# Shaping a nanobody against Psb28

Psb28 is a small protein associated with photosystem II, taken here from cyanobacteria. The site of interest combines two stretches of strand, the loops beside them and a neighbouring helical surface.

Target sequence: MTARIQLAIGIDEEASDVKITRSKDGDTSVAVFFFESPNCMTGPNAATNEILGMYMIDEEGEIITRNVNAKFINGKSAGIEAIHKINGQYEWERFLRFMNRYAEANGMSLNKA

Starting nanobody, 126 residues: DVQLVESGGGLVQAGGSLRLSCAASGFDFDDAFMYWGRQAPGKGREWVSGIDWDADLKAYASSVKGRFTISRDNAKNTLYLQMNNLKPEDTALYYCVKDEAFIIFGKSGFSDDAYWGQGTQVTVSS

Predicted complex (target, then binder):
Amino acid sequence: MTARIQLAIGIDEEASDVKITRSKDGDTSVAVFFFESPNCMTGPNAATNEILGMYMIDEEGEIITRNVNAKFINGKSAGIEAIHKINGQYEWERFLRFMNRYAEANGMSLNKA
Amino acid sequence: DVQLVESGGGLVQAGGSLRLSCAASGFDFDDAFMYWGRQAPGKGREWVSGIDWDADLKAYASSVKGRFTISRDNAKNTLYLQMNNLKPEDTALYYCVKDEAFIIFGKSGFSDDAYWGQGTQVTVSS
């Protein structure tokens, strides 16, 4: 199963950016995903699609965040920002496995030393 | 003042190796995400590799995966890039980059707030 991200159920999305900040003690991390022109907002059902969160889906299951916000510039939609908080080593390692699977299709890789 | 000074570039035959260094000052190196970027002649800047402050997480562009190794020595405020099995397409001006977030993936590869060094030239002959 290919790793994928959905904002609306059944509609695959391509993140424009994924940025991570980590606390110095390593106990918490925050991943911020940005979707400049999400598919769920540009298709024929754009007005009826409901964005309930961000679903990160791979062969191990789903990682879900409900912290999803529209971004606006000059009153016009500029995209969707999703914020995923990662607490502890177990969640971090699970998130990295997902991100490595997802990022490889975009020409990048992650390595944990 | 943030200062990033790259060294270790040069002319090398295809298949050869080089080790780049970046001496950093003017900020708390132990708190910084650090990166290598490059710019080939006539092309835009390309993200190459990144490393978090304690070297626990390293990331590489697919074009260099398995050939390049990023590392850091926080006691010496120095960032490194070991480049093995160099190819002519690796010819570029290589930049040391400081950024505030660890960027896993993105079209630009770096934030608007990134600091760039002057670069060190790597030329790989066939």

All structures and binding outcomes here are computed, and none has been confirmed by measurement. Numbering runs sequentially along each chain and follows no antibody scheme. Every change is made in the binder, starting from the best design so far, called the template. CDR1, CDR2 and CDR3 are the nanobody's three binding loops.

## Trial 1. Tryptophan 53 to arginine

The bottom line on this CDR2 change is that predicted binding is about the same. Trp53 rests against target Arg22, Ser23 and Lys24, whereas arginine only grazes the two basic residues. Binder Lys107 gains contact with target Ser16, which may compensate. The template keeps tryptophan.

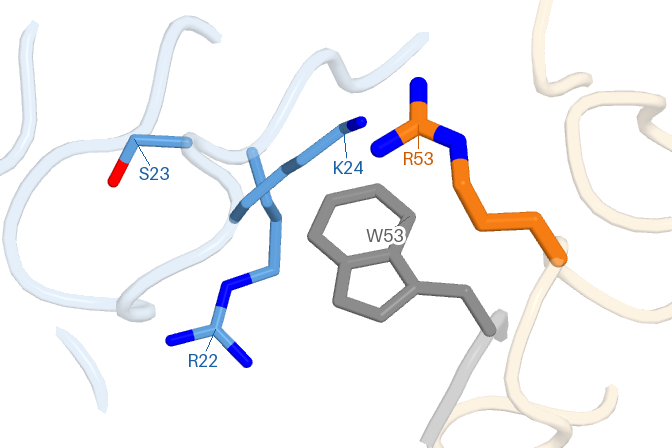
Tryptophan 53 (gray, the old side chain) to arginine (orange, the new), with target Arg22, Ser23 and Lys24 in blue. Throughout, dashed lines are the polar contacts of just the one model drawn; some don't hold up in repeat predictions, and the text doesn't count them.

## Trial 2. Phenylalanine 105 to leucine

This CDR3 change seems not to matter for predicted binding. Leucine loses the ring's contact with target Tyr102 but still meets target Ala15, Val18, Asn106 and Met108, and the backbone hydrogen bond to Val18 survives. A smaller hydrophobic group apparently suffices. The template is unchanged.

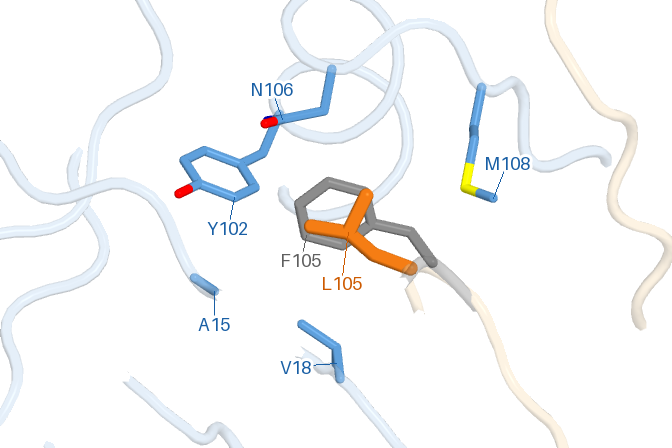
Phenylalanine 105 to leucine, with target Ala15, Val18, Tyr102, Asn106 and Met108.

## Trial 3. Lysine 58 to methionine and glycine 106 to phenylalanine

In this model, the pair appears to improve binding, and both changes enter the template. In CDR2, Met58 keeps the backbone hydrogen bond to target Asn111 and adds contact with target Ala113.

In CDR3, Gly106 hardly reaches the target. Phe106 covers target Ala15, Val18, Tyr102, Ala103, Asn106 and Met108, and its backbone bonds to target Ser16, while binder Phe105 lets go of Val18. A broad ring plausibly suits this largely nonpolar patch between strand and helix, though this trial cannot divide the credit.

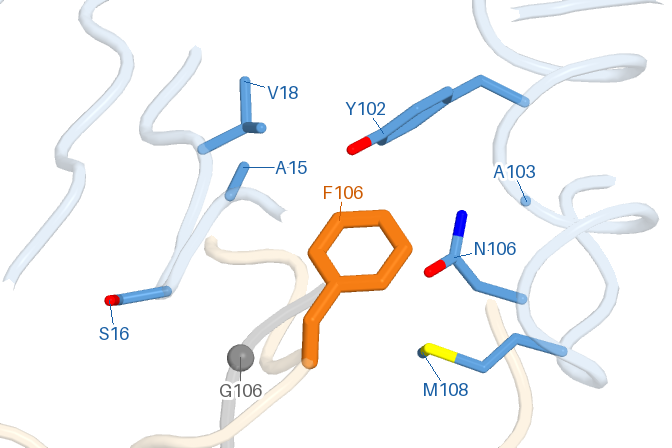
Glycine 106 to phenylalanine, with target residues including Ser16, Val18, Tyr102 and Met108.

## Trial 4. Phenylalanine 33 to tyrosine

If this CDR1 change is made, the binder is predicted to bind much better. Phe33 only brushes target Ile20, while Tyr33 hydrogen-bonds to the backbone of target Arg22. Tyrosine differs only by a hydroxyl, so the likely explanation is that a ring already nearby can now satisfy a polar backbone group. Tyr33 joins the template.

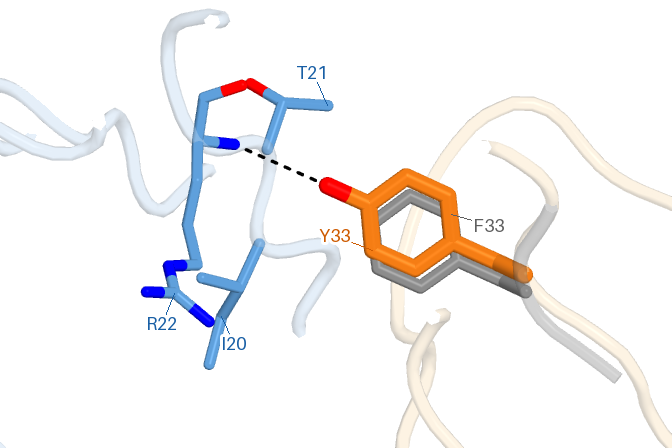
Phenylalanine 33 to tyrosine, with target Ile20, Thr21 and Arg22.

## Trial 5. Lysine 107 to tyrosine

The verdict on this CDR3 change is much poorer predicted binding. Tyrosine retains lysine's contacts with target Ser16 and adds a hydrogen bond to target Glu36. However, binder Phe106 loses its backbone bond to Ser16 and its packing against target Ala15 and Ser16. Disturbing a neighbour may cost more than a new bond returns. Lys107 stays.

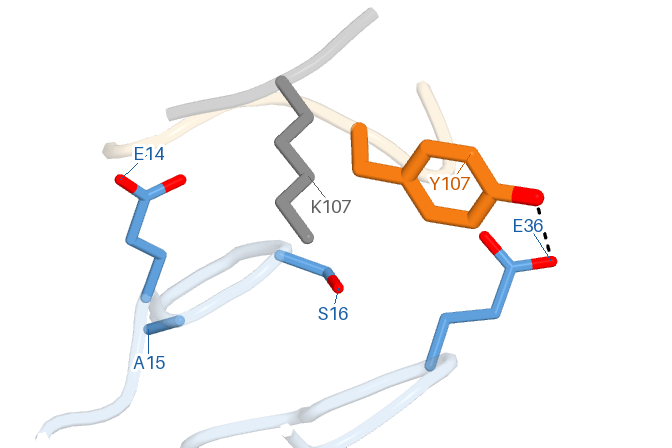
Lysine 107 to tyrosine, with target Glu14, Ala15, Ser16 and Glu36.

## Trial 6. Phenylalanine 106 to isoleucine

This change seems to hurt predicted binding badly. Isoleucine merely skims target Ser16 and Asp17, giving up the ring's broad packing and the backbone bond. Binder Phe105 takes over part of the patch, apparently not enough. Isoleucine is hydrophobic too, but its short, branched shape probably lacks the reach. Phe106 stays.

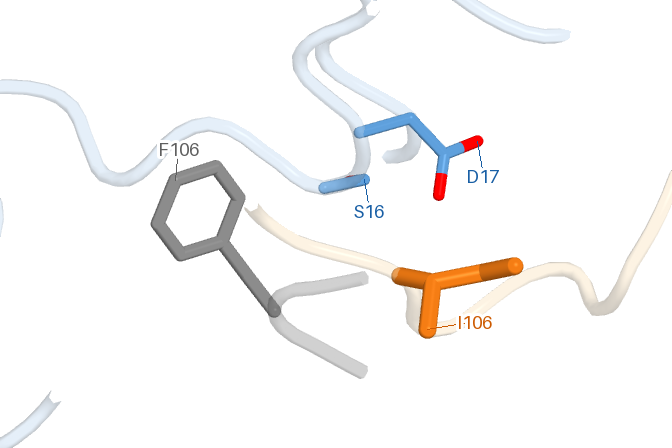
Phenylalanine 106 to isoleucine near target Ser16 and Asp17, with the old binder laid onto the new pose.

## Trial 7. Aspartate 52 to phenylalanine

In the model, this CDR2 change leaves the nanobody better at binding. Asp52 forms a salt bridge with target Arg22, whereas Phe52 lies against target Ile20, Arg22 and Trp92. Arginine offers a flat head and a hydrocarbon stem as well as charge, and burying these alongside nonpolar neighbours may be worth more than the ion pair. Phe52 is carried forward.

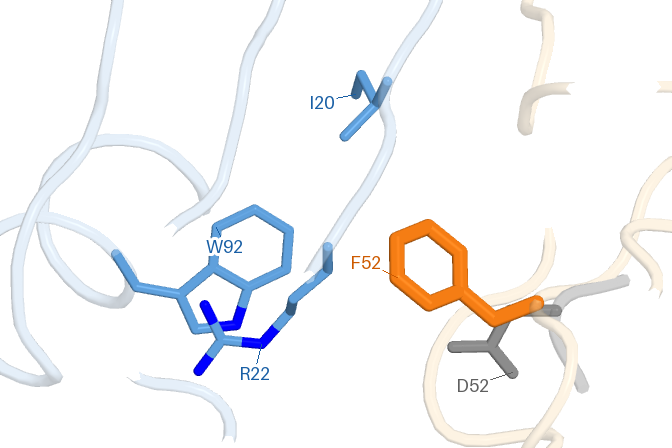
Aspartate 52 to phenylalanine, with target Ile20, Arg22 and Trp92.

## Trial 8. Tryptophan 53 to arginine

If this change is made in the current template, binding is expected to worsen. Arginine keeps a hydrogen bond to the backbone of target Arg22 and adds one to target Ser23, but loses the packing against target Lys24. The salt bridge from binder Asp56 to target Lys112 also disappears. The same change is neutral in trial 1, so its cost seems to depend on the surrounding interface. Trp53 stays.

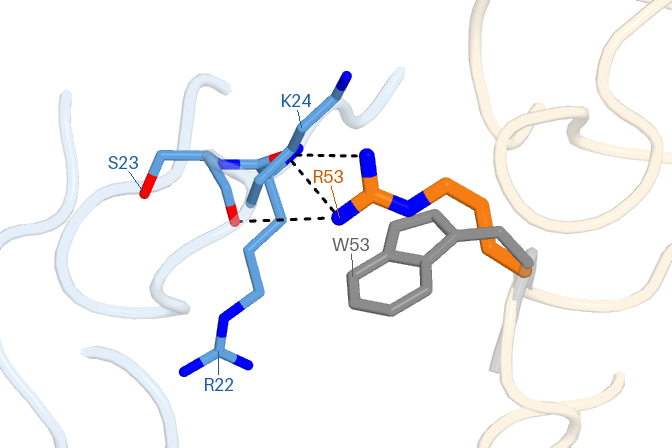
Tryptophan 53 to arginine, with target Arg22, Ser23 and Lys24.

## Trial 9. Tryptophan 53 to valine and methionine 58 to glutamine

The bottom line on this pair is poorer predicted binding. Val53 has none of tryptophan's hold on target Arg22 and Lys24. Gln58 preserves the backbone bond to target Asn111 but no longer packs against it or target Ala113. Either loss could be responsible, and neither change is kept.

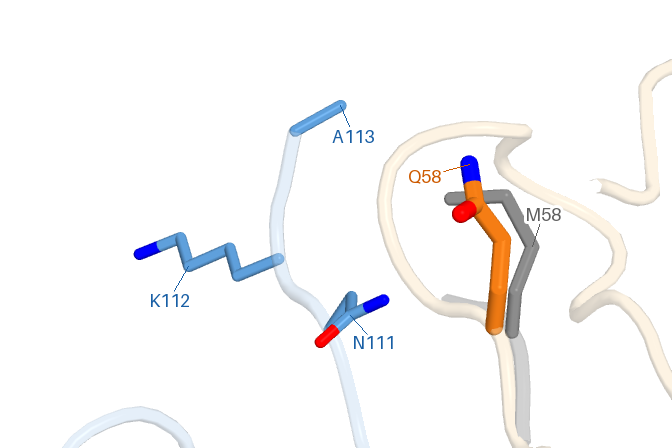
Methionine 58 to glutamine, with target Asn111, Lys112 and Ala113.

## Trial 10. Tryptophan 53 to proline and phenylalanine 106 to serine

Together these seem to weaken modelled binding greatly. Pro53 loses touch with target Arg22 and Lys24, and Ser106 abandons the nonpolar patch, only grazing target Ser16 and Asp17. New salt bridges from binder Asp54 and Asp56 to Arg22 apparently cannot replace two aromatic side chains. The template stands.

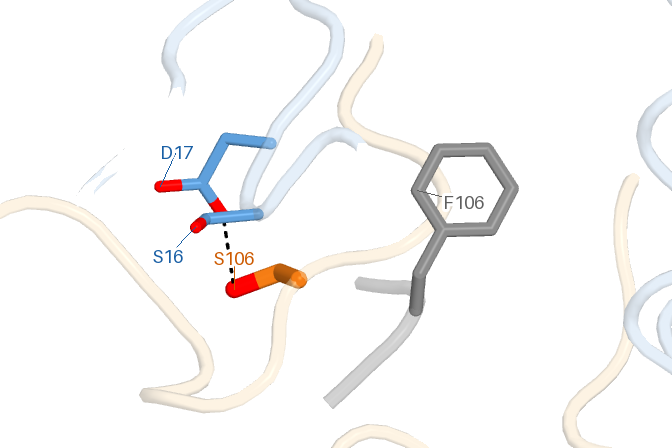
Phenylalanine 106 to serine near target Ser16 and Asp17, with the old binder laid onto the new pose.

## Trial 11. Tyrosine 33 to glutamine

In this model, glutamine appears to make binding much worse. Tyr33 leans on target Thr21 and bonds to the backbone of target Arg22, while Gln33 finds no lasting partner. With trial 4, this suggests that the position needs both a rigid ring and the hydroxyl it presents. Tyr33 stays.

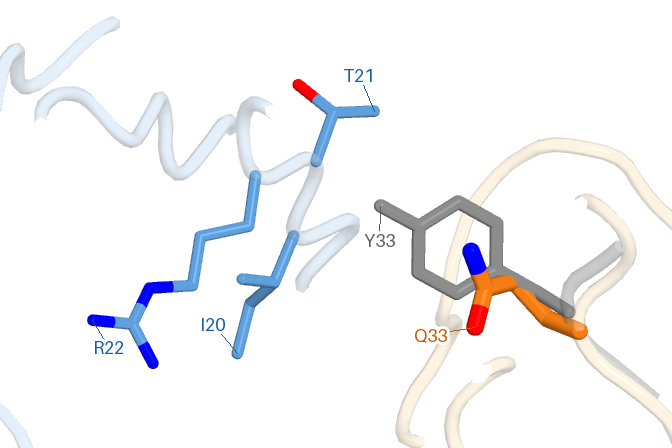
Tyrosine 33 to glutamine, with target Ile20, Thr21 and Arg22.

## Trial 12. Isoleucine 104 to tyrosine and phenylalanine 106 to isoleucine

If both CDR3 changes are made, binding is predicted to be far weaker. Tyr104 keeps isoleucine's contacts with target Val18 and trades target Met108 for Met99, Ala103 and Leu110. Ile106 again vacates the ring's patch. That change is very costly alone in trial 6, so tyrosine's own effect remains unknown. Neither is kept.

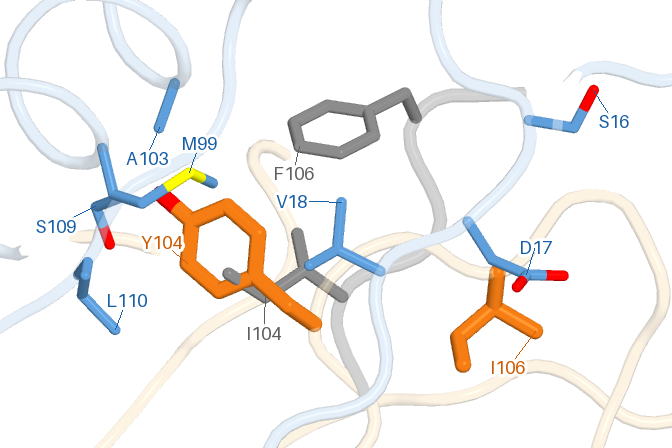
Isoleucine 104 to tyrosine and phenylalanine 106 to isoleucine, with target residues including Ser16, Val18, Met99 and Leu110.

## Trial 13. Aspartate 28 to threonine

The upshot of this CDR1 change is essentially unaffected predicted binding. Neither residue makes sustained contact with the target. Elsewhere, binder Asp30 gains a hydrogen bond from its backbone to target Lys24, and binder Ala101 loses contact with target Lys19. The template is unchanged.

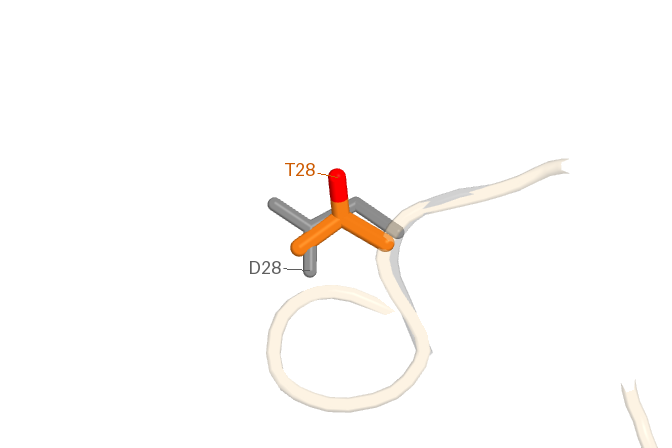
Aspartate 28 to threonine, with no target residue close enough to draw.

## Trial 14. Tyrosine 33 to proline and aspartate 56 to alanine

This pair seems to damage predicted binding severely. Pro33 loses tyrosine's contacts with target Thr21 and Arg22. In CDR2, Ala56 retains the backbone bond to target Ala113 but has no charge to pair with target Lys112. Losing tyrosine could suffice, given trial 11, so the salt bridge's value is unresolved. The template stands.

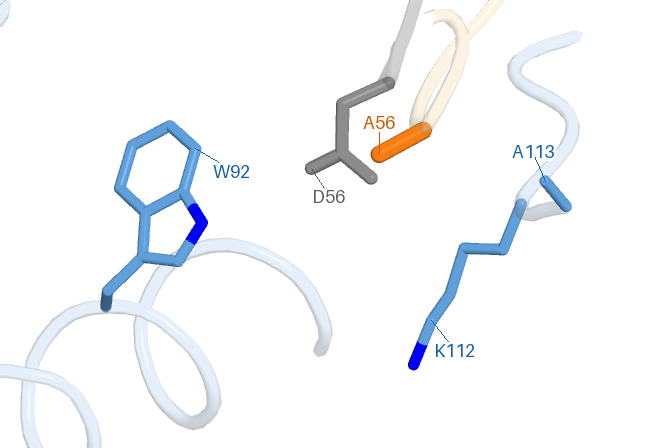
Aspartate 56 to alanine, with target Trp92, Lys112 and Ala113.

## Trial 15. Methionine 58 to phenylalanine

As modelled, this change leaves the nanobody far worse at binding. Phe58 holds on to target Asn111 but loses target Ala113. Binder Asp56 also loses its salt bridge, and the framework's Ser62 and Lys65 part from target Gly107. Despite new packing elsewhere against target Leu110, the rigid ring may unsettle a stretch that accommodates flexible methionine. Met58 stays.

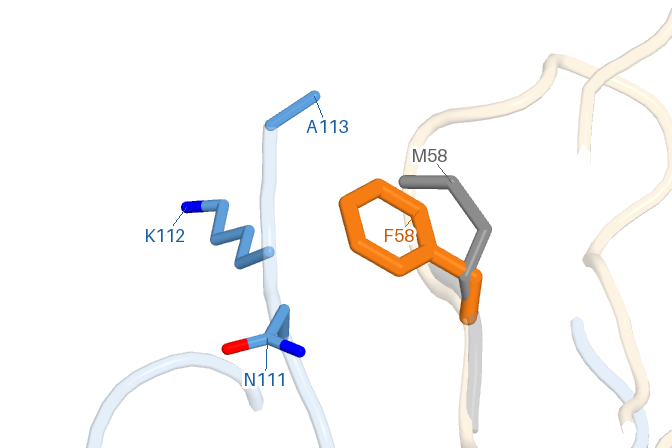
Methionine 58 to phenylalanine, with target Asn111, Lys112 and Ala113.

## Trial 16. Aspartate 28 to threonine and phenylalanine 110 to glutamate

If both changes are made, the binder is expected to bind better, and both enter the template. Neither position has a stable target contact before or after. Thr28 alone is neutral in trial 13, where the same bond from binder Asp30 to target Lys24 appears. That points to Glu110 in CDR3, alone or together with Thr28, but the contacts do not explain the gain.

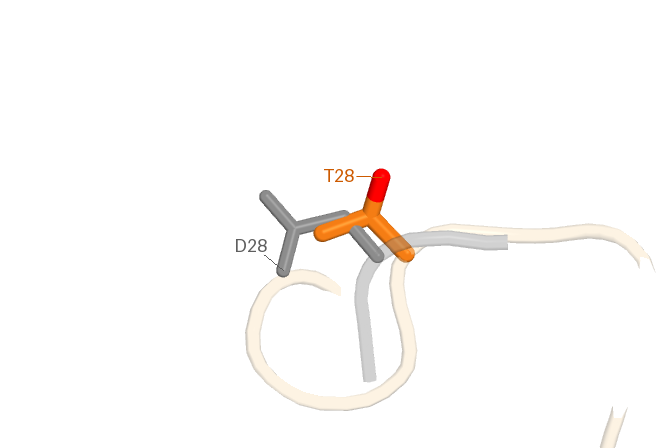
Aspartate 28 to threonine, with no target residue near enough to show.

## Trial 17. Leucine 57 to glycine

The bottom line on this CDR2 change is much poorer predicted binding. Leu57 nestles against target Leu96, Leu110 and Lys112, whereas glycine only brushes target Asn111 and Lys112. Binder Asp30 and Asp31 also lose their bonds to target Lys24. Removing leucine probably leaves a hydrophobic gap and loosens the loop. Leu57 stays.

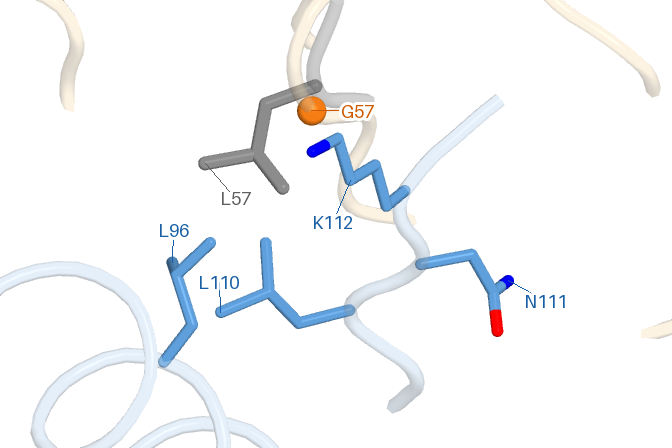
Leucine 57 to glycine, with target Leu96, Leu110, Asn111 and Lys112.

## Trial 18. Aspartate 56 to serine and phenylalanine 106 to serine

These changes seem to hurt computed binding greatly. Ser56 keeps the backbone bond to target Ala113 but forfeits the salt bridge to target Lys112. Ser106 hydrogen-bonds to target Asp17, probably a poor exchange for the ring's packing, although the two effects cannot be separated. Neither change is kept.

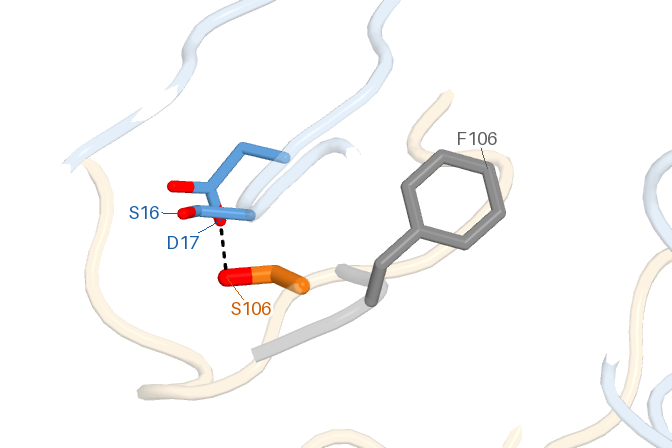
Phenylalanine 106 to serine near target Ser16 and Asp17, with the old binder laid onto the new pose.

## Trial 19. Phenylalanine 102 to leucine

In this model, the CDR3 change appears to worsen binding. Leucine maintains the backbone bond to target Ile20 but loses the ring's packing against target Ile20 and Leu110. The smaller side chain presumably cannot span the two strands. Phe102 stays.

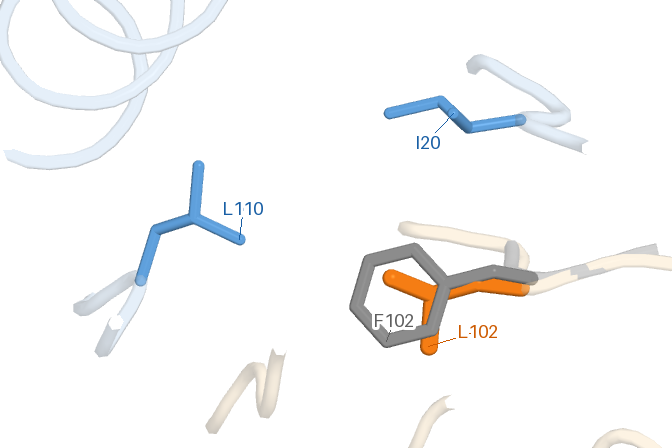
Phenylalanine 102 to leucine, with target Ile20 and Leu110.

## What Psb28 wants from a binder

The best design overall is the template from trial 16: DVQLVESGGGLVQAGGSLRLSCAASGFTFDDAYMYWGRQAPGKGREWVSGIFWDADLMAYASSVKGRFTISRDNAKNTLYLQMNNLKPEDTALYYCVKDEAFIIFFKSGESDDAYWGQGTQVTVSS

It differs from the start by Thr28, Tyr33, Phe52, Met58, Phe106 and Glu110. It is predicted to bind far better than the starting nanobody, and its interface is modelled with confidence.

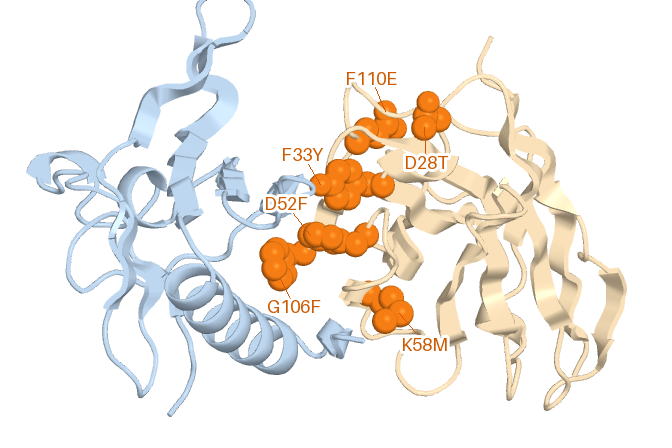
The final complex, with the target pale blue, the binder pale orange and side chains that differ from the start as orange spheres.

The predictions favor a binder that pairs its backbone with both target stretches. Binder positions 102, 104, 106 and 107 bond along target Ile20, Val18 and Ser16, while binder positions 56, 58 and 60 follow target Ala113, Asn111 and Ser109.

On that foundation, they favor well-fitted aromatic side chains: Phe106 on the patch around target Val18, Tyr102 and Met108, Tyr33 reaching the backbone of target Arg22, Phe52 against target Arg22 and Trp92, and Phe102 between target Ile20 and Leu110. In CDR2, they also favor a broad tryptophan at 53, a hydrophobic leucine at 57 and flexible methionine over phenylalanine at 58. Binder Glu110 with Thr28 is favored for reasons the contacts leave open.

The predictions argue against shrinking the side chains at binder positions 33, 57, 102 and 106, and against placing phenylalanine at 58 or tyrosine at 107. They also disfavor designs that gain a hydrogen bond while giving up established packing nearby.